A minibinder for the bacterial regulator YhcF

The starting design is a helical minibinder of 90 residues, set against YhcF, a bacterial DNA-binding transcriptional regulator of the GntR family. All structures and effects on binding described here are computed rather than measured, and may be mistaken.

Target sequence: MDFDPMSPIWLQVVNRIKSSIVTGTIGPGEKLPGGRDLALQFSINPNTAARVYQELEREGLCETRRGMGTYVTENRETISALRAQMASEAADRFFRDLAALGMDHDDAIRFLNERKDTDHA

Starting design: PGFSDEEIEEAARFIIGPNLQEGLERFMMLLNRAASDPEFTQDDLERELSRLYRALRGKASPERLEEVRQVAEEHSGPDAGDYFESLVNR

The predicted pose of the binder on its target:
């Protein structure tokens, strides 16, 4: 995995796992890799892997079952809320990036509408 | 495992100078490289934090040292932030 050097690696791995959860690549109640296997999978050290799982548990996205491992939440409302939050954050980044190009909110909306209208050209 | 003398000194130079944000970004990049090294331990991290502090000691304001502590905590957790703070408060 190629990491952005300007953001903490643990946060980038957390966001990658969140994407897998919201897309269904990792389903509700599914077992996540053990900490050692996660570290190997992402080529990160064990402390970073532990931090990833600590953050996912803090957000209610997984839980550790004693003697069995760590599992994605079965709470579909939690997963749906995560998807909505991630979509909202993506939209905010989109508008901020376009604002840096001098496009206000109305400019950005017009831009999206123009792209949609040319899909059939 | 660790950072070169040149890398430590360059990050420190920016942190002390007018380009604080570039210094903090260089520090974040070093921490990310450490986090990608399976052989890099907590002891290694503490050693490298000590090396950075020694480069900053007597030259960086308390406010700038707090910025460095915040990056360490954000990136590597509260233990890293606490360790750096302990160096500052000695």
């Amino acid at each position: 995995m190629d990491f952005d050097p300007m953001s903490p690696i643990w946060l980038q791995v957390v966001n990658r796992i969140k994407s897998s959860i919201v897309t269904g690549t990792i389903g509700p109640g599914e077992k996540l890799p053990g900490g050692r296997d996660l570290a190997l999978q992402f080529s990160i050290n064990p402390n970073t892997a532990a931090r990833v799982y600590q953050e996912l548990e803090r957000e209610g996205l997984c839980e550790t079952r004693r003697g069995m491992g760590t599992y994605v939440t079965e709470n579909r409302e939690t997963i749906s809320a995560l998807r909505a939050q991630m979509a909202s954050e993506a939209a905010d980044r989109f508008f901020r990036d376009l604002a840096a190009l001098g496009m206000d909110h109305d400019d950005a909306i017009r831009f999206l509408n123009e792209r949609k209208d040319t899909d059939h050209a | 495992p660790g950072f070169s003398d040149e890398e430590i000194e360059e990050a420190a130079r920016f942190i002390i100078g007018p380009n604080l944000q570039e210094g903090l970004e260089r520090f974040m990049m070093l921490l990310n490289r450490a986090a990608s090294d399976p052989e890099f331990t907590q002891d290694d991290l503490e050693r490298e934090l000590s090396r950075l502090y020694r480069a900053l000691r007597g030259k960086a304001s308390p406010e700038r040292l707090e910025e460095v502590r915040q990056v360490a905590e954000e990136h590597s957790g509260p233990d890293a932030g606490d360790y750096f703070e302990s160096l500052v408060n000695r």

The binder meets the target with its second and fourth helices. On the second, Glu25, Met28 and Met29 gather around the target's Met6, in a loop near the amino terminus. The binder's Asn32 hydrogen-bonds to the target backbone nearby, while Ala34 and Ala35 bond through their own backbones to the target's Asn45, in another loop. On the fourth helix, the backbones of Glu74 and His75 bond to the target's Trp10. Each round mutates the best design so far, called the template, and is judged against it. Mutated positions always belong to the binder.

The first round changes asparagine 32 to tyrosine and serine 36 to phenylalanine, both in the second helix, and is predicted to impair binding severely. In the template, Asn32 bonds to the backbone of the target's Pro5, Ser7 and Ile9, while Ser36 only grazes Ile9, Ser43 and Ile44. The variant cannot be placed reliably on the target. Tyrosine cannot reproduce the bonding pattern of a compact amide, a plausible cause, though either mutation could be responsible.

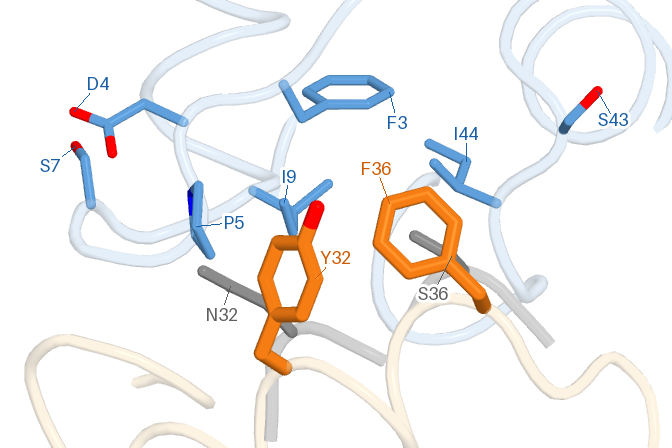
Asparagine 32 to tyrosine and serine 36 to phenylalanine near the target's Pro5, Ser7, Ile9 and Ile44, with old side chains gray, new ones orange and target residues blue. The close-ups each come from a single predicted structure, whose polar contacts are dashed; the text goes by what most predictions agree on, which may be fewer bonds.

Alanine 35 to valine, in the same helix, is predicted to impair binding sharply. Ala35 rests against the target's Ile9 and Thr48 and makes a backbone-to-backbone hydrogen bond with Asn45. With valine, no dependable bound arrangement emerges. Valine branches at its first side-chain carbon, which may be awkward where two main chains approach so closely.

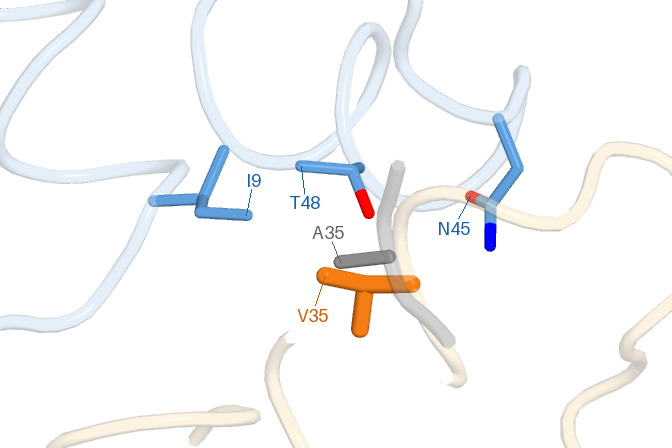
Alanine 35 to valine, with the target's Ile9, Asn45 and Thr48.

Proline 78 to isoleucine, in the fifth helix, leaves predicted binding about the same. Proline just brushes the target's Arg51, and isoleucine finds no lasting partner. Elsewhere the binder's Met28 loses the target's Pro8, and His75 its bond to Trp10, apparently at little cost. The template stays.

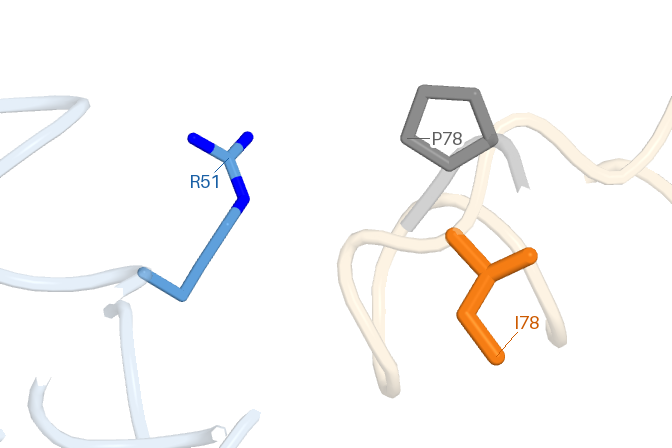
Proline 78 to isoleucine, with the target's Arg51.

Serine 76 to methionine, in the fourth helix, is predicted to improve binding and gives a new template. Serine has only a glancing contact with the target's Arg51, and methionine has no consistent contact at all. The neighbouring His75 now leans on the target's Ser7 but gives up its bond to Trp10, and Met28 leaves Pro8. Methionine favors helices and may help settle this one, but the contacts do not clearly explain the gain.

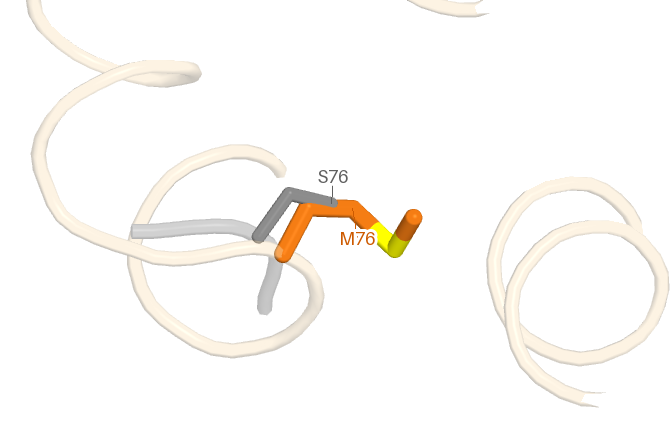
Serine 76 to methionine, with no target residue near enough to draw.

Changing glutamate 74 to leucine, also in the fourth helix, has no appreciable predicted effect on binding. The hydrogen bond to the target's Trp10 survives, since it comes from the binder's backbone. Leucine adds a nonpolar contact with Pro8, but this brings no evident benefit, and glutamate is retained.

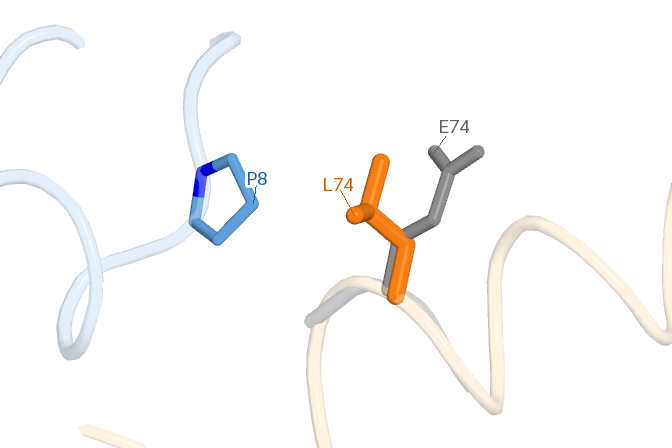
Glutamate 74 to leucine, with the target's Pro8.

The next round takes alanine 34 to valine, in the second helix, and is predicted to impair binding greatly. Ala34 meets the target through a backbone bond to Asn45, and the valine variant has no trustworthy placement. As the bond does not involve the side chain, valine probably acts indirectly, by crowding or distorting the helix that presents it.

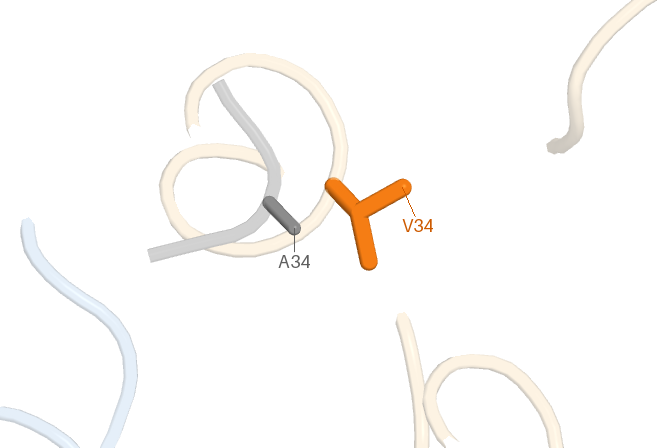
Alanine 34 to valine, laid onto the earlier design's pose, with no target residue close enough to show.

Proline 78 to tyrosine is predicted to impair binding. Both side chains merely skim the target's Arg51, so the contacts leave the loss unexplained. An aromatic ring can stack against arginine, but no firm pairing appears here, and proline stays.

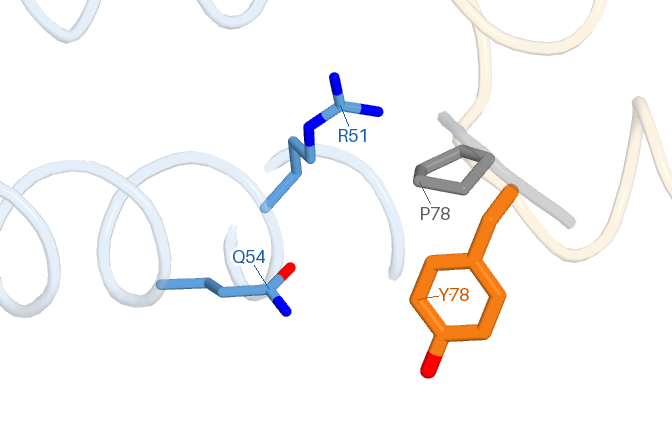
Proline 78 to tyrosine, with the target's Arg51 and Gln54.

With alanine 34 to serine, the mutation is predicted to impair binding, though less than valine does. The backbone bond to the target's Asn45 fades to a faint touch. Serine and valine both favor a helix less than alanine does, and both are larger, so either property could explain why alanine serves best of the three.

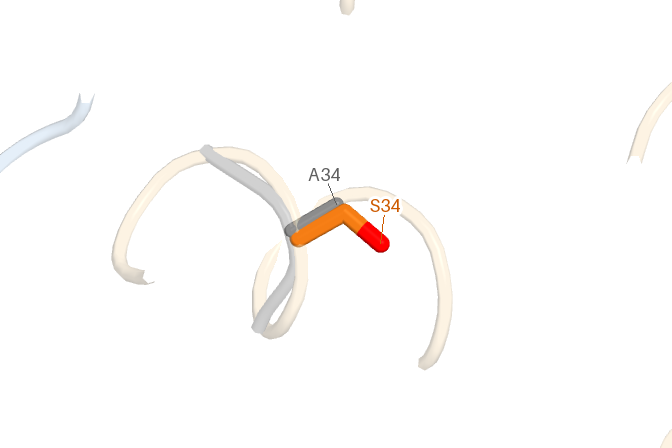
Alanine 34 to serine, with no target residue within drawing range.

Serine 36 to aspartate, together with phenylalanine 40 to methionine in the loop after the second helix, is predicted to impair binding heavily. In the template, Ser36 lies loosely beside the target's Phe3, Ile9 and residues 43 to 45, and Phe40 just reaches Asn45. The variant's position on the target is uncertain. A charge beside nonpolar residues could be costly, as could the loss of an aromatic ring that may support the loop; this round cannot separate them.

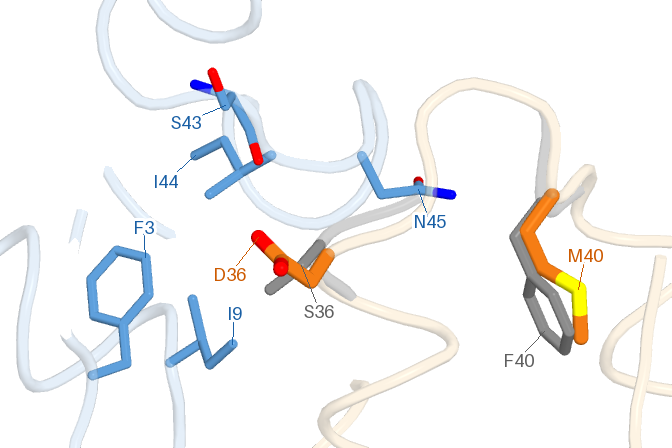
Serine 36 to aspartate and phenylalanine 40 to methionine, with the target's Phe3, Ile9, Ser43, Ile44 and Asn45.

Histidine 75 to phenylalanine, in the fourth helix, is predicted to improve binding. Histidine lies against the target's Ser7 and Pro8, and phenylalanine covers these and extends to Met6. The binder's Met29 also settles against the target's Pro5, and Glu74 against Pro8. A wholly nonpolar ring probably suits the methionine and proline surfaces better than a polar imidazole. This variant becomes the template.

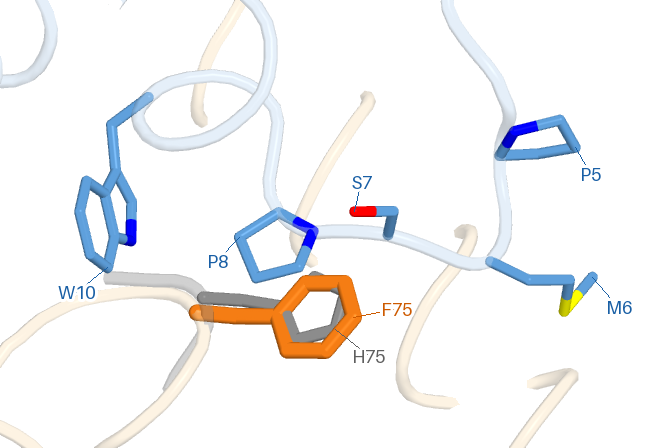
Histidine 75 to phenylalanine, with the target's Met6, Ser7, Pro8 and Trp10.

Glutamate 74 to glutamine, paired with phenylalanine 75 to leucine, is predicted to impair binding markedly. The original pair covers the target's Met6 to Pro8 and bonds to Trp10, whereas the new pair yields no credible complex. Since position 74 earlier accepts leucine, suspicion falls on the missing ring at 75, but neither mutation is tested alone.

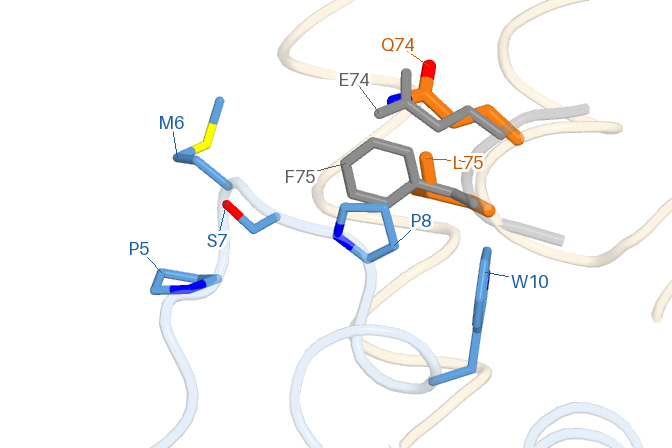
Glutamate 74 to glutamine and phenylalanine 75 to leucine, with the target's Met6, Ser7, Pro8 and Trp10.

Serine 36 to isoleucine, along with alanine 72 to valine in the fourth helix, is predicted to improve binding, and both pass into the template. Where serine makes only light contact, isoleucine nestles against the target's Phe3 and Ile9. Position 72 has no regular target contact before or after. The binder's Phe40 gains a backbone bond to the target's Asn45 as Ala34 loses its own. The new hydrophobic contact is an attractive explanation, although Val72 may contribute from within the binder.

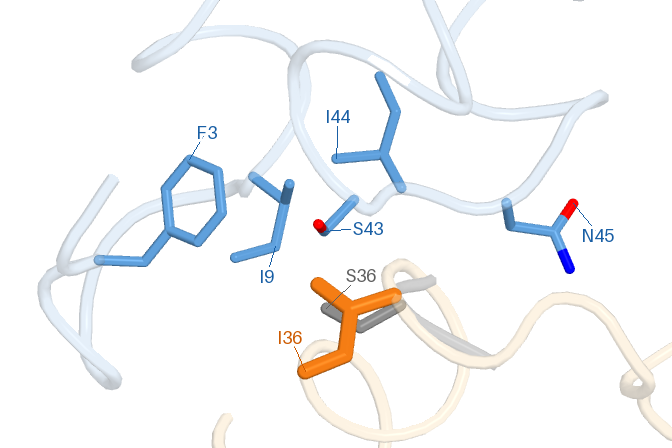
Serine 36 to isoleucine, with the target's Phe3, Ile9, Ser43, Ile44 and Asn45.

Isoleucine 36 to asparagine is predicted to impair binding severely. Asparagine still meets the target's Ile9 but lets go of Phe3, and the binder's Ala35 slips off Ile9. The side chains are of similar size, so the loss suggests that this patch favors a nonpolar partner. Because Val72 is unchanged, this round shows that position 36 matters in its own right.

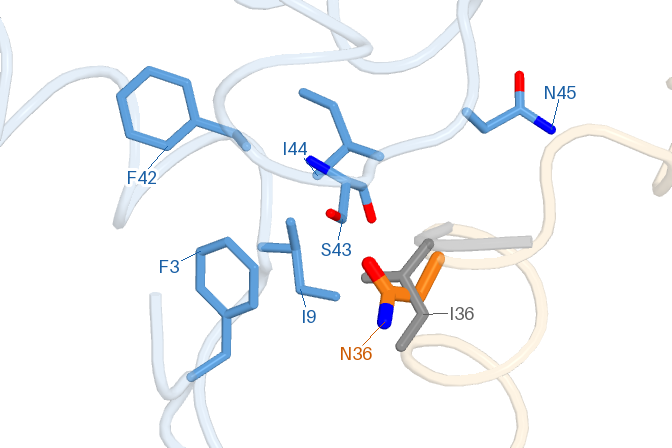
Isoleucine 36 to asparagine, with the target's Phe3, Ile9, Ile44 and Asn45.

Alanine 35 to glutamine makes little difference to predicted binding. Glutamine keeps alanine's contact with the target's Ile9 and its backbone bonds to Asn45 and Thr48. It adds hydrogen bonds to the backbone of Ile9 and Trp10 and leans on Thr48, while the binder's Ala34 regains Asn45. However, Ile36 loses the target's Phe3, Phe75 loses Met6 and Phe40 loses Asn45. The gains and losses appear to cancel, and alanine is kept.

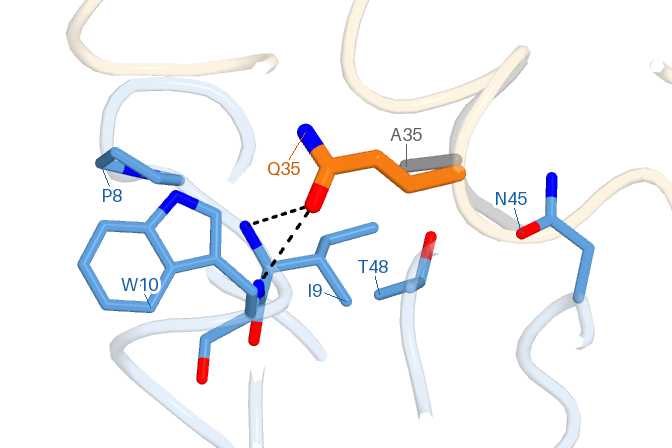
Alanine 35 to glutamine, with the target's Ile9, Trp10, Asn45 and Thr48.

On the present template, alanine 35 to valine is again predicted to impair binding sharply. This time a bound arrangement can be read. Valine touches the target's Ile9 and Thr48 and bonds to Asn45, as does Ala34, but the backbone bond to Thr48 goes. The binder's Ile36 parts from both Phe3 and Ile9, and Phe40 from Asn45. Since the longer glutamine is tolerated, the likely trouble is branching next to the backbone, rather than size alone.

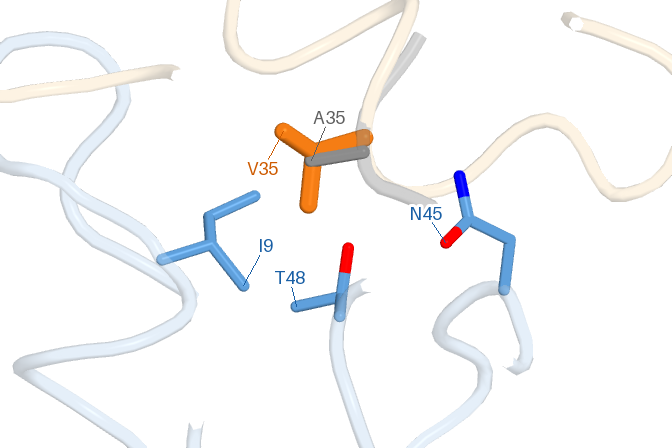
Alanine 35 to valine in the later template, with the target's Ile9, Asn45 and Thr48.

A round combining isoleucine 36 to proline with phenylalanine 75 to leucine is predicted to impair binding greatly. It replaces the side chains that cover the target's Phe3 and Ile9 and its Met6 to Pro8, and no reliable placement remains. Proline can disrupt a helix and leucine lacks a flat ring, but their shares in the loss are unknown.

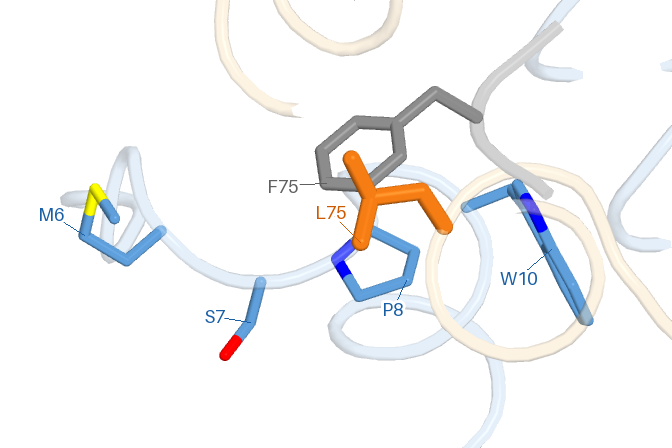
Phenylalanine 75 to leucine, with the target's Met6, Ser7, Pro8 and Trp10.

Asparagine 32 to valine is predicted to impair binding drastically. Valine has no amide with which to bond to the backbone of the target's Pro5, Ser7 and Ile9, and the variant finds no convincing position. This single mutation supports the inference from the tyrosine variant that the target's exposed backbone needs a well-fitted polar partner.

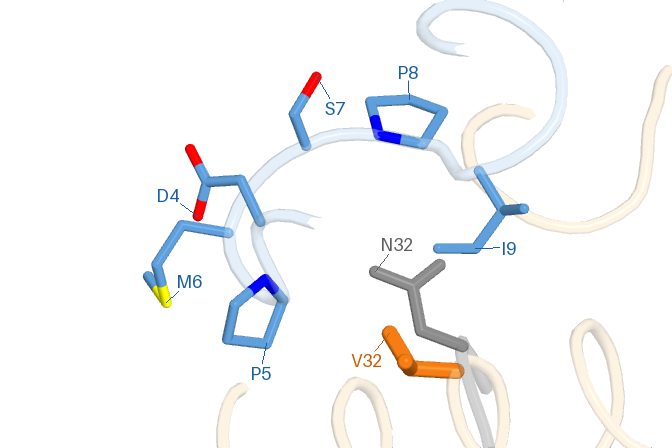
Asparagine 32 to valine, with the target's Pro5, Ser7 and Ile9.

Predicted binding is essentially unchanged by phenylalanine 75 to tryptophan. The larger ring covers the same target residues, Met6, Ser7 and Pro8, while the binder's Glu74 loses touch with Pro8. The site seems to accept either aromatic group without rewarding extra area, so phenylalanine remains.

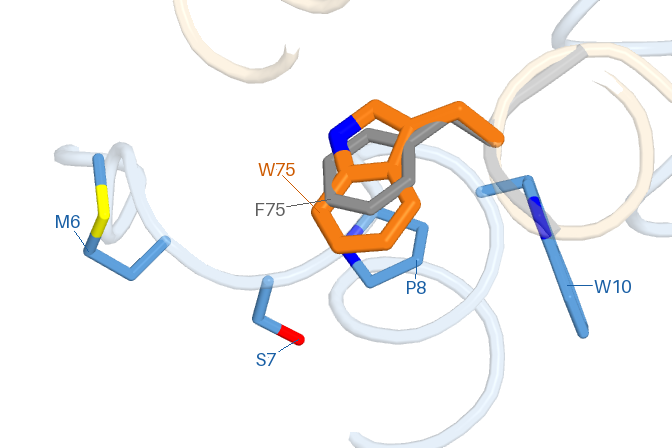
Phenylalanine 75 to tryptophan, with the target's Met6, Ser7, Pro8 and Trp10.

Methionine 28 to isoleucine, in the second helix, is predicted to leave binding much as it is. Methionine by now only brushes the target's Pro5 and Met6. Isoleucine sits more firmly against Met6, and Ala34 recovers its bond to the target's Asn45. In exchange, Asn32 loses its bond to Ile9, and the binder's Asp37 and Phe40 lose theirs to Asn45. Closer packing seems to be offset by poorer hydrogen bonding, and the mutation is not kept.

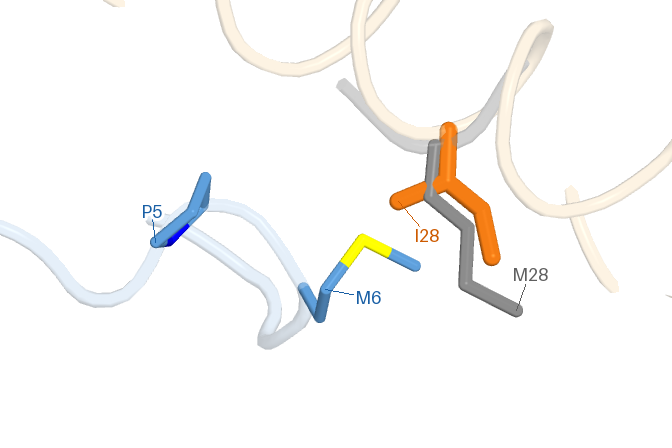
Methionine 28 to isoleucine, with the target's Pro5 and Met6.

The best design overall carries serine 36 to isoleucine, alanine 72 to valine, histidine 75 to phenylalanine and serine 76 to methionine. It is predicted to bind far better than the starting design, and its interface is modelled with confidence.

Final design: PGFSDEEIEEAARFIIGPNLQEGLERFMMLLNRAAIDPEFTQDDLERELSRLYRALRGKASPERLEEVRQVVEEFMGPDAGDYFESLVNR

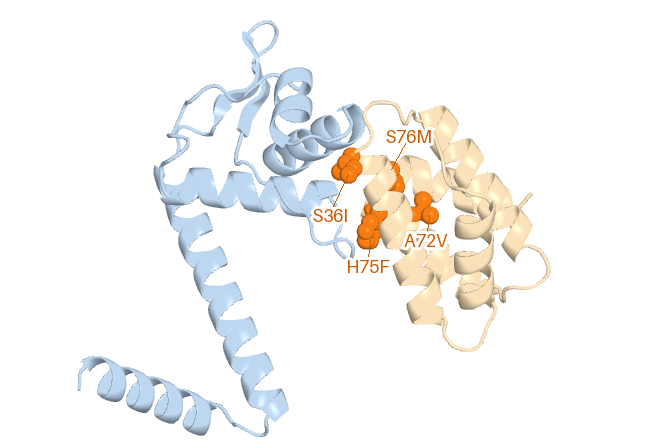
The whole final complex, with the target pale blue, the binder pale orange and the side chains that differ from the start as orange spheres.

Against this target, the predictions favor a binder that satisfies the backbone of the amino-terminal loop and covers the nonpolar side chains around it. Asparagine at binder position 32 supplies the hydrogen bonds to the target's Pro5, Ser7 and Ile9. A hydrophobic residue at 36, here isoleucine, covers Phe3 and Ile9, and phenylalanine or tryptophan at 75 covers Met6 to Pro8. The binder's Glu25 and Met29 flank Met6, though neither is varied. Methionine is favored over serine at 76, apparently for an indirect reason.

The target's Asn45, Thr48 and Trp10 are held through the binder's backbone, at positions 35, 37, 40 and 74. Here the predictions favor side chains that preserve the close approach: alanine at 34, and alanine or glutamine at 35. They disfavor valine at 32, 34 or 35, serine at 34, asparagine at 36 and tyrosine at 78, and both variants with leucine at 75 fare badly. Added contacts at 28, 35 or 74 bring no predicted gain by themselves, so a new contact is best weighed against what shifts elsewhere in the interface.